# Mutating a nanobody against the response regulator ARR3

A lone arginine marks one edge of this site on the plant two-component response regulator ARR3. It shares a helix with a histidine and several small or aliphatic residues, beside a loop that carries a proline and a glutamine.

Target sequence: MCCSRLLSSASMSAAGEELPETHVLAVDDSSVDRALVAHLLRRSKYRVTTVDSGRKALELLGVMLQERNVSMIITDFWMPEMTGFELLKEIKGSTELKEIPVVIMSSENVPNRISRCLEEGAEDFLIKPLQPSDVSRLCNRLFR

Starting nanobody: EVQLVESGGGLVQAGGSLRLSCVASGIDLFDDANAWYRQPPGNERDWVATIVDDLTKYADSVKGRFTVSRDNAKNTLYLQMNSLEPEDTATYYCWDYDNRIWGQGTLVTVSS

Predicted complex (target, then binder):
């Protein structure tokens, strides 16, 4: 609902194209989990870019700062080479990126891990598989 | 009326197979994300499998034994269950993420 009100006021380009107002970067090495997150967010009219690693996420964020702001990063916790926690720390340690909300996803409900993510500045921690109610919660956090 | 109706449950011996169907009416499953869940007797509803963009993922407990698929012409989601174990005994529900609806469930009982 709150995302629908914002999307109904979406801006138009000079060519008459509707421009997405809110952009989410989704990071997950699982093709299915990545597809589900993108599916649910796009149904709520978010613009979604997906990548399959934390390193690619950082590379893309460097390029995207020139064009359009990323409103939120949602990342899986366990990924090869760079975990979502390591990605979180990289983002929060960057003067250019630290203001972007970061949400961690995990298949595991481990209280100590959740606490450490929140202490390092994660906006939220979600348990997979992601549900439509989780999208509503993310929407409320973005537009509070 | 929008609904999902599961069928195909029943009593089966361990090692056997069943195919569950979930027929949608009032909505089109094409381009939706769907899942199967199950609720063992006296327990919470557990995730079993997801299908989105023709990609599929399974809970560890069912990998290699269960297969989710969808027939868009019949507006039907399927769960093929092979090598059934007594631990697979549950009421099975289909779920449509886009419309946020559950089916009524179909009971599967696996005897030893």
């Amino acid at each position: 609902m709150c995302c629908s009100r914002l999307l109904s006021s979406a801006s138009m380009s000079a060519a008459g194209e509707e421009l997405p107002e809110t952009h989410v970067l989704a990071v997950d090495d699982s093709s299915v989990d990545r597809a589900l997150v993108a599916h649910l967010l796009r149904r709520s009219k978010y613009r979604v870019t997906t990548v399959d690693s934390g390193r690619k996420a950082l590379e893309l964020l460097g390029v995207m700062l020139q064009e359009r702001n990323v409103s939120m990063i949602i990342t899986d916790f366990w990924m090869p080479e760079m975990t979502g926690f390591e990605l979180l720390k990289e983002i929060k340690g960057s003067t250019e990126l630290k203001e972007i909300p970061v949400v961690i996803m995990s298949s595991e409900n481990v209280p100590n891990r959740i606490s450490r993510c929140l202490e390092e500045g994660a906006e939220d921690f979600l348990i997979k598989p992601l549900q439509p109610s989780d999208v509503s919660r993310l929407c409320n956090r973005l537009f509070r | 009326e929008v609904q999902l109706v599961e069928s195909g449950g029943g009593l089966v011996q361990a090692g056997g197979s069943l195919r569950l169907s979930c027929v949608a009416s009032g909505i089109d499953l094409f381009d939706d994300a769907n899942a199967w869940y199950r609720q063992p007797p006296g327990n919470e509803r557990d995730w079993v499998a997801t299908i989105v963009d023709d990609l599929t993922k399974y809970a560890d407990s069912v990998k290699g034994r269960f297969t989710v698929s969808r027939d868009n012409a019949k507006n039907t989601l399927y769960l093929q269950m092979n090598s059934l174990e007594p631990e697979d005994t549950a009421t099975y529900y289909c779920w449509d993420y886009d419309n946020r609806i559950w089916g009524q469930g179909t009971l599967v009982t696996v005897s030893s």

All structures and binding changes here were computed, and none was measured in the lab. Residues are numbered sequentially along each chain, without an antibody numbering scheme. Each candidate was built on the current lead, initially the starting nanobody, and compared with it.

## Asp32 to Lys and Thr56 to Leu

In the computational screen, Asp32 to Lys with Thr56 to Leu was predicted to weaken binding, and the pair was dropped. Asp32, in CDR1, had formed a salt bridge with target Arg43, so lysine replaced an attraction with a likely repulsion. CDR2 position 56 only grazed target Val32 either way, while the binder's Tyr97 and Arg100 lost contact with target Pro132. I suspect the charge reversal, though it was not tested alone.

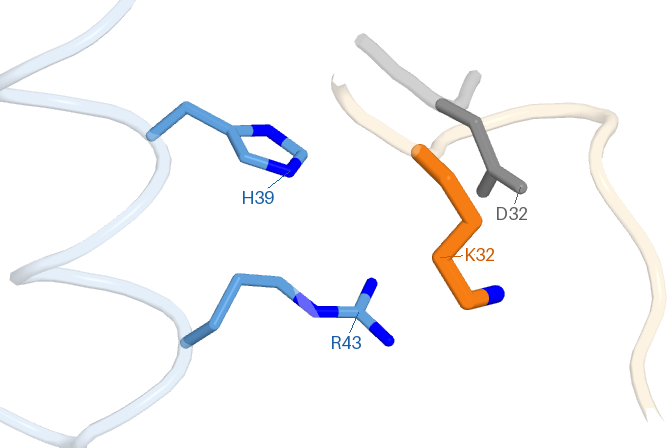
Asp32 to Lys near target His39 and Arg43, with the old side chain gray, the new one orange and target residues blue. Each close-up shows one of several predicted models, with close polar atoms joined by dashes; only those that persist from model to model count as bonds in the text.

## Asp31 to Glu

Predicted affinity after Asp31 to Glu stood about level with that of the current lead, which stayed in place. This CDR1 aspartate had made a backbone hydrogen bond with target Arg43, whereas glutamate only brushed Arg43 and His39. The charge was preserved, and the hydrogen bond apparently mattered little.

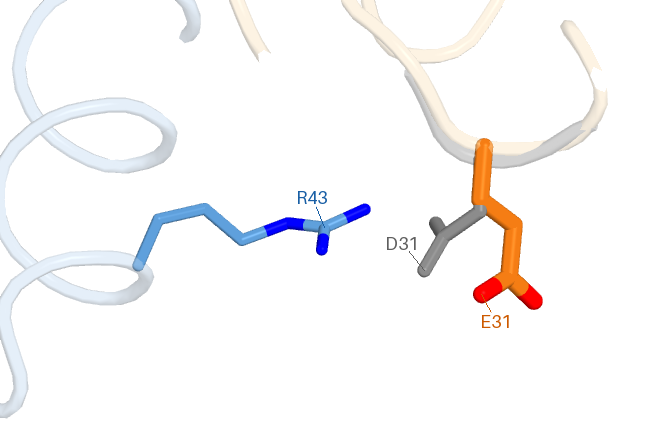
Asp31 to Glu beside target Arg43.

## Tyr97 to Phe

If I had to sum up the prediction for Tyr97 to Phe in a word, it'd be better. This CDR3 ring had rested against target Leu36, Leu40, Gln131 and Pro132, spanning the helix and the loop. Phenylalanine kept those contacts and added Pro129. Such a largely nonpolar patch probably suited a ring with no hydroxyl to desolvate. This candidate became the current lead.

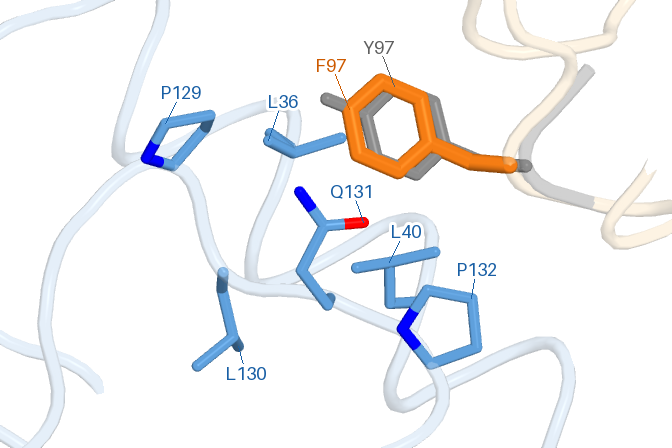
Tyr97 to Phe among target Leu36, Leu40, Pro129, Gln131 and Pro132.

## Val52 to Ile and Arg100 to Glu

Against the current lead, Val52 to Ile with Arg100 to Glu was computed to be positive for binding. In CDR2, isoleucine kept valine's contacts with target Ala35 and His39 but lost Leu36, and the binder's Thr50 settled against target Val32. In CDR3, glutamate still lay against target Pro132 but lacked arginine's hydrogen bond to Ser136.

Better helix packing or a more suitable charge could have been responsible, but the contacts did not settle which. Both mutations joined Phe97 in the current lead.

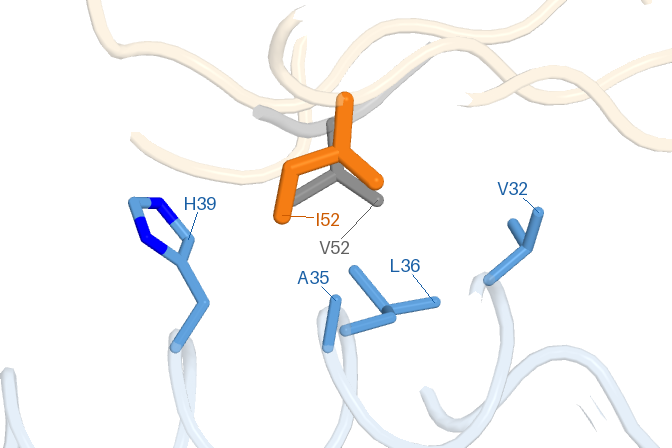
Val52 to Ile facing target Val32, Ala35, Leu36 and His39.

## Phe97 to Lys

With Phe97 to Lys applied, binding was expected to be greatly reduced, and the lead was unchanged. Phenylalanine had nestled against target Leu36, Pro129, Gln131 and Pro132. The lysine candidate could not be placed reliably, so its contacts are unknown. Swapping a broad ring for a charged chain on a nonpolar surface was the likely problem.

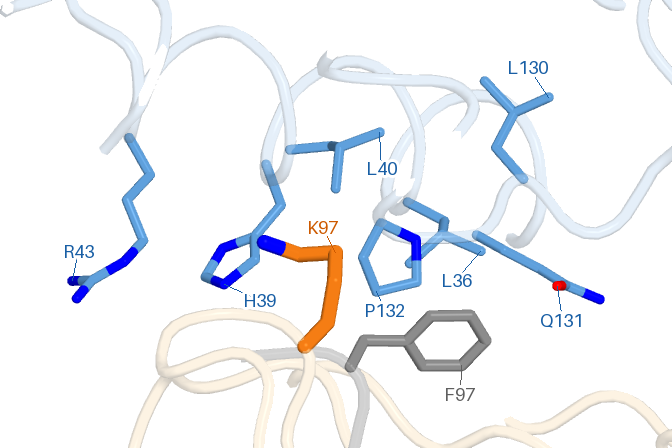
Phe97 to Lys with target residues including Leu36, Leu40, Gln131 and Pro132.

## Ala33 to Gly and Glu100 to Gln

After Ala33 to Gly and Glu100 to Gln, modelled affinity was much lower, so neither was kept. Ala33, in CDR1, had lightly touched target Leu36 and His39, and glycine reached only His39. Glutamine met target Pro132 just as glutamate had.

The larger changes lay elsewhere: the binder's Tyr37 and Trp95 lost their hydrogen bonds to target Gln131, and its Trp47 left target Pro129. Glycine may have loosened CDR1, but its effect could not be separated from the loss of charge.

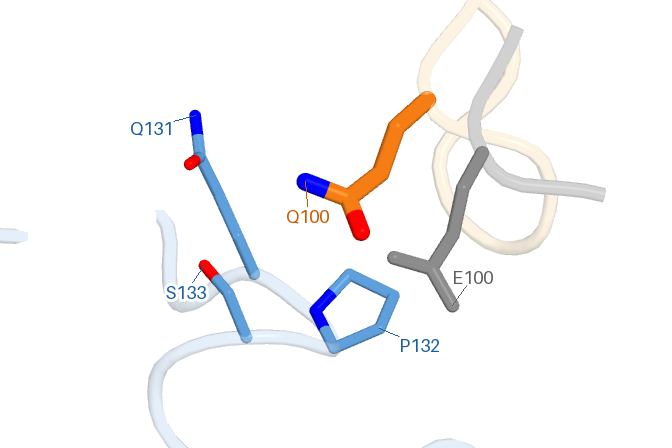
Glu100 to Gln near target Gln131, Pro132 and Ser133.

## Leu55 to Val

The screen predicted that Leu55 to Val would weaken binding severely, and it was discarded. This CDR2 leucine had covered target Ser31 and Val32 at the start of the helix. No trustworthy binding geometry emerged with valine. Its shorter side chain, branched at the beta carbon, may have lacked the reach or strained the loop.

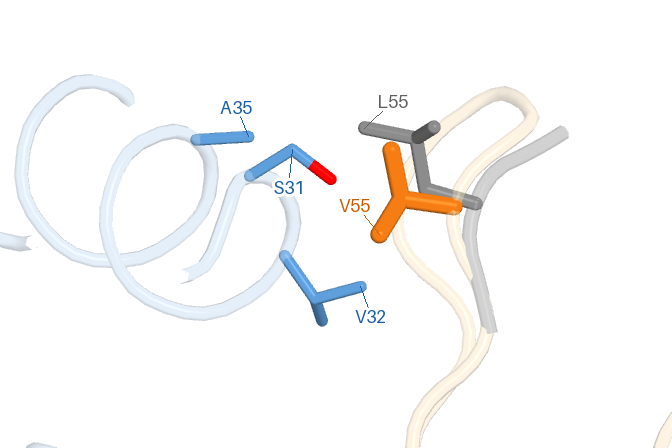
Leu55 to Val, laid onto the earlier design's pose, with target Ser31, Val32 and Ala35.

## Ala33 to Gly and Thr50 to Asn

Computed affinity after Ala33 to Gly and Thr50 to Asn stood far below that of the current lead, and the pair was dropped. CDR2 position 50 traded its contact with target Val32 for Pro129, and Gly33 again only skimmed target His39. Both candidates containing Gly33 fared badly, which cast suspicion on the flexible glycine without isolating it.

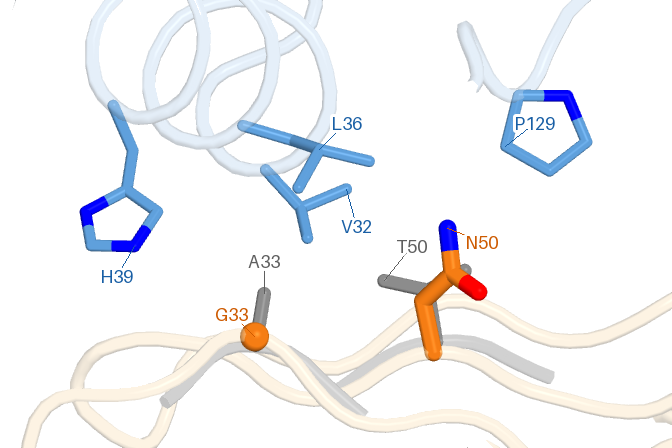
Thr50 to Asn and Ala33 to Gly with target Val32, Leu36, His39 and Pro129.

## Phe97 to Tyr

For Phe97 to Tyr, my one-word summary of the prediction would be worse. With the hydroxyl restored, the ring kept target Leu36 and Pro132 and picked up Leu40, but lost Pro129 and Gln131. The binder's Thr50 also came off target Val32. Phenylalanine stayed, now favored over tyrosine in two backgrounds, plausibly because it sat better against the target loop.

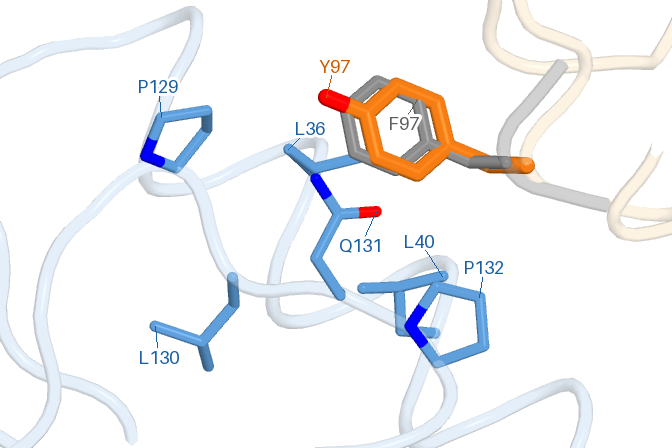
Phe97 to Tyr among target Leu36, Leu40, Pro129, Gln131 and Pro132.

## Lys57 to Leu

Compared with the current lead, Lys57 to Leu gave a strongly negative computed outcome and was not kept. This CDR2 lysine had lain along target Val32 and formed a salt bridge with Asp33, despite the nearby positive charge of target Lys128. Leucine touched target Ser31 and Val32 but could not pair with the acid.

The nanobody shifted, gaining CDR1 bonds to target His39 and Arg43 while its framework residues Tyr37 and Trp47 left the target loop. The salt bridge may have helped set its orientation.

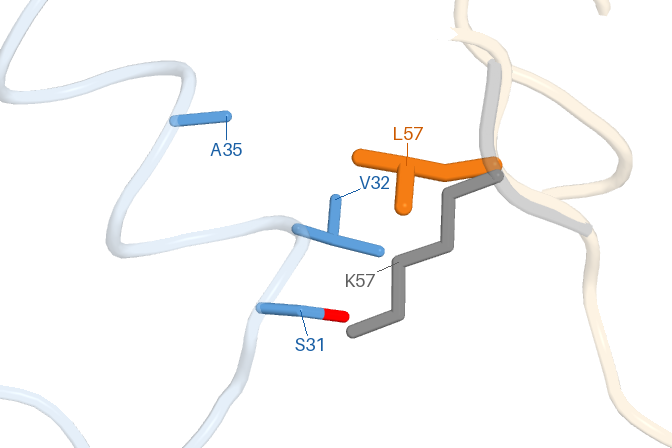
Lys57 to Leu, with the old binder laid onto the new pose, near target Ser31, Val32 and Ala35.

## Leu55 to Ile

With Leu55 to Ile in place, predicted binding was sharply reduced, so leucine stayed. Isoleucine held on to target Val32 but lost Ser31, a small change that hardly explained so large a drop. Valine and isoleucine both branch next to the backbone, which suggests that shape mattered more here than hydrophobicity.

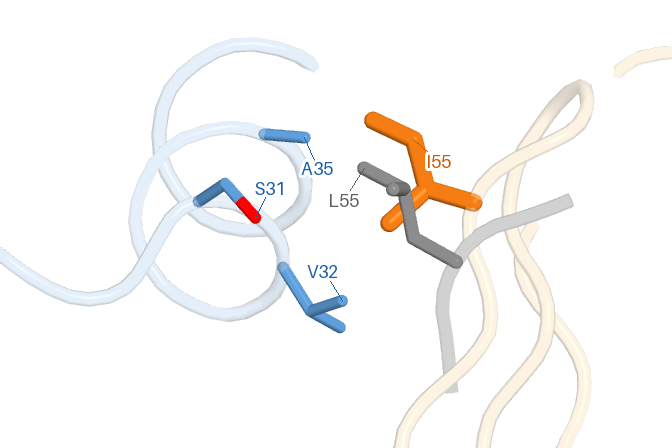
Leu55 to Ile beside target Ser31, Val32 and Ala35.

## Lys57 to Phe and Glu100 to Met

After Lys57 to Phe and Glu100 to Met, expected affinity was lower, and both were set aside. Phenylalanine spread over target Ser31, Val32 and Ala35 but gave up the Asp33 salt bridge. Methionine reached target Gln131 as well as Pro132. As with Leu57, the nanobody shifted and its Tyr37 and Trp47 lost their contacts. Extra nonpolar surface apparently did not make up for these losses.

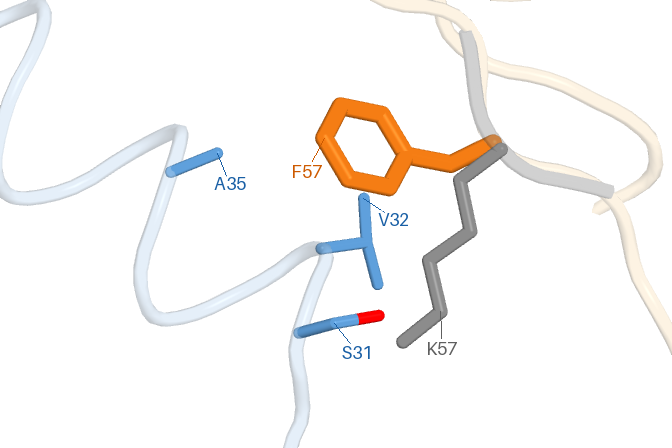
Lys57 to Phe, with the old binder laid onto the new pose, near target Ser31, Val32 and Ala35.

## Thr50 to Ile and Phe97 to Val

Thr50 to Ile with Phe97 to Val was predicted in the screen to weaken binding greatly, leaving the lead unchanged. Ile50 only grazed target Val32 and Leu36, and Val97 made glancing contacts with the patch that the ring had filled. The framework contacts with target Pro129 and Gln131 disappeared too. Valine was probably too small, although Ile50 may have shared the blame.

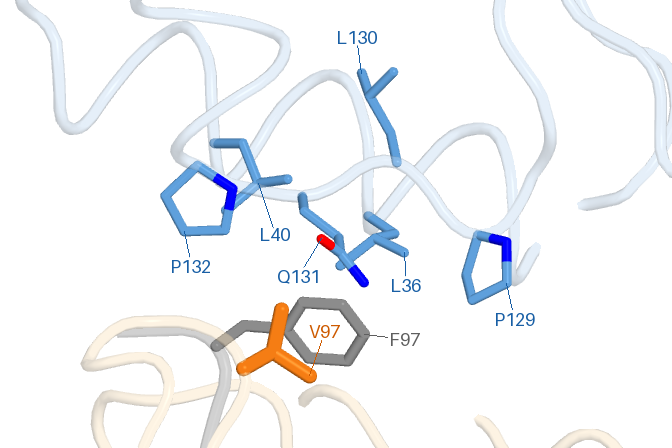
Phe97 to Val with target residues including Leu36, Leu40, Leu130 and Pro132.

## Phe97 to His and Asp98 to Thr

Modelled affinity after Phe97 to His and Asp98 to Thr fell far below the current lead's, and neither was carried forward. Asp98, in CDR3, had hydrogen-bonded to target His39 and formed a salt bridge with Arg43. The new complex was too uncertain to interpret. Making the ring more polar and removing the acid could each have hurt.

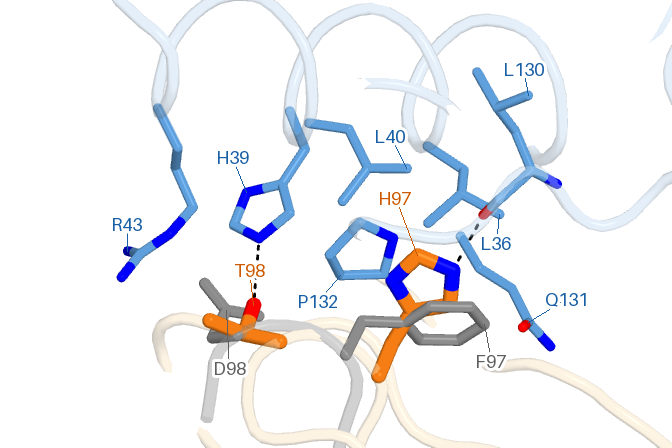
Phe97 to His and Asp98 to Thr with target residues including Leu36, His39, Arg43 and Pro132.

## Leu55 to Arg and Asp98 to Ser

In a word, the prediction for Leu55 to Arg with Asp98 to Ser was worse, and the pair was dropped. Arginine retained target Ser31 but lost Val32. Serine hydrogen-bonded to target His39 and Arg43, without the salt bridge. The drop was smaller than with Val55 or Ile55, consistent with a particular penalty for beta branching, though the second mutation blurred that comparison.

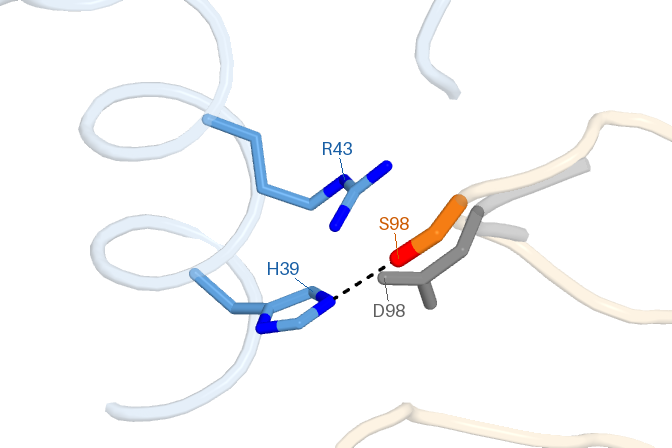
Asp98 to Ser beside target His39 and Arg43.

## Asp31 to Gly and Asp98 to Thr

Set against the current lead, Asp31 to Gly with Asp98 to Thr was computed to be negative for binding and was not kept. Position 31 made only faint contact with target His39 before and after. Thr98 preserved the hydrogen bond to that histidine and still touched target Arg43, but could not pair with its charge. That loss seemed the likelier cause, although glycine also removed an acid.

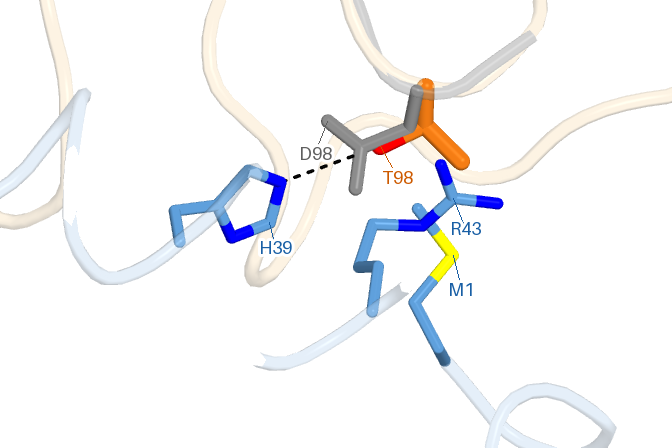
Asp98 to Thr with target Met1, His39 and Arg43.

## Phe30 to Glu and Ile52 to Val

With Phe30 to Glu and Ile52 to Val applied, binding was expected to be roughly maintained, and the lead stayed. CDR1 position 30 had no consistent target contact in either form. Val52 regained target Leu36, while the binder's Thr50 lost target Val32. Unless Glu30 masked a loss, valine and isoleucine suited this stretch of helix about equally.

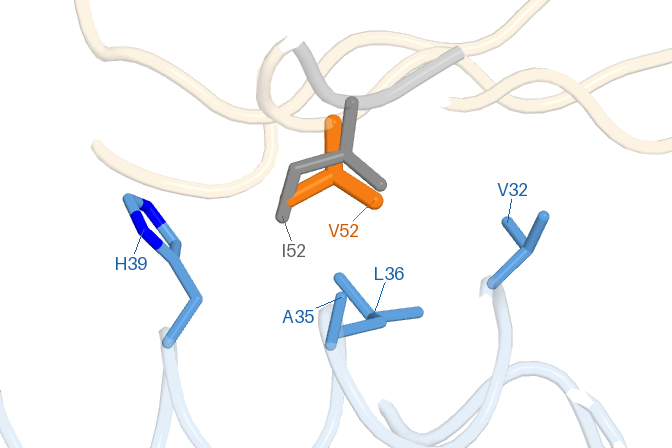
Ile52 to Val facing target Val32, Ala35, Leu36 and His39.

## Phe97 to Tyr and Asp98 to Tyr

After Phe97 to Tyr and Asp98 to Tyr, predicted affinity was much lower, and both were discarded. Tyr97 again lost target Pro129 and Gln131. Tyr98 leaned on target Arg43 with neither the salt bridge nor the His39 hydrogen bond, and the binder's Glu100 paired with that arginine instead. The drop exceeded that for Tyr97 alone, suggesting an added cost from replacing Asp98.

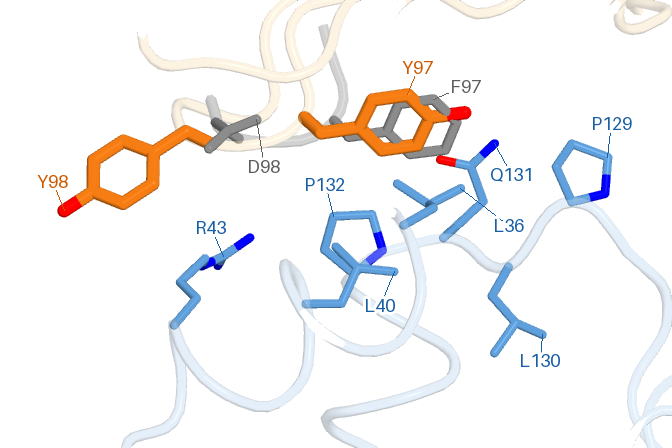
Phe97 to Tyr and Asp98 to Tyr with target residues including Leu36, Arg43, Pro129 and Pro132.

## The best design and what ARR3 wants from a binder

The best design carried Tyr97 to Phe, Val52 to Ile and Arg100 to Glu. It was predicted to bind far better than the starting nanobody, with a confidently modelled interface.

Final sequence: EVQLVESGGGLVQAGGSLRLSCVASGIDLFDDANAWYRQPPGNERDWVATIIDDLTKYADSVKGRFTVSRDNAKNTLYLQMNSLEPEDTATYYCWDFDNEIWGQGTLVTVSS

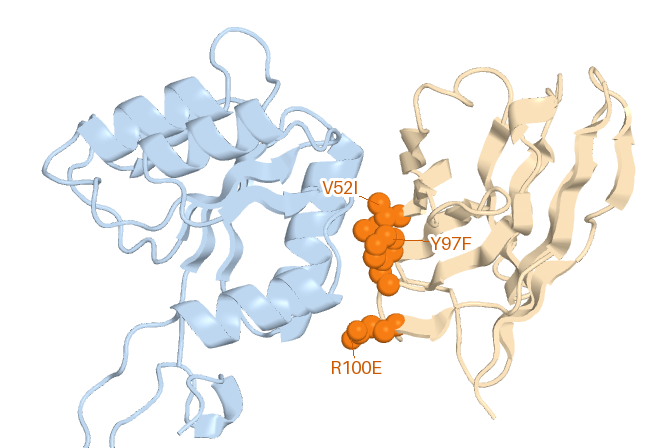
The final complex, with the target pale blue, the binder pale orange and side chains that differ from the start as orange spheres.

The predictions favored a nonpolar center flanked by charge pairs. At the center, binder position 97 did best with phenylalanine, spanning target Leu36, Pro129, Gln131 and Pro132. On one flank, the binder's Lys57 paired with target Asp33. On the other, its Asp98 engaged target His39 and Arg43, although that acid was only ever replaced alongside another mutation.

Along the target helix, the predictions favored leucine at binder position 55 and appeared to accept isoleucine or valine at 52. Glu100 belonged to the best design, but its contribution was never isolated. The binder's Tyr37, Trp47 and Trp95 held the target loop and were never mutated, though several poor candidates lost contacts there.

The changes to avoid, by these predictions, were polar or charged side chains at 97, beta branching at 55 and hydrophobic replacements for Lys57. Paired mutations also argued, less directly, against a small residue at 97, a neutral one at 98, glycine at 33, lysine at 32 and replacing Thr50.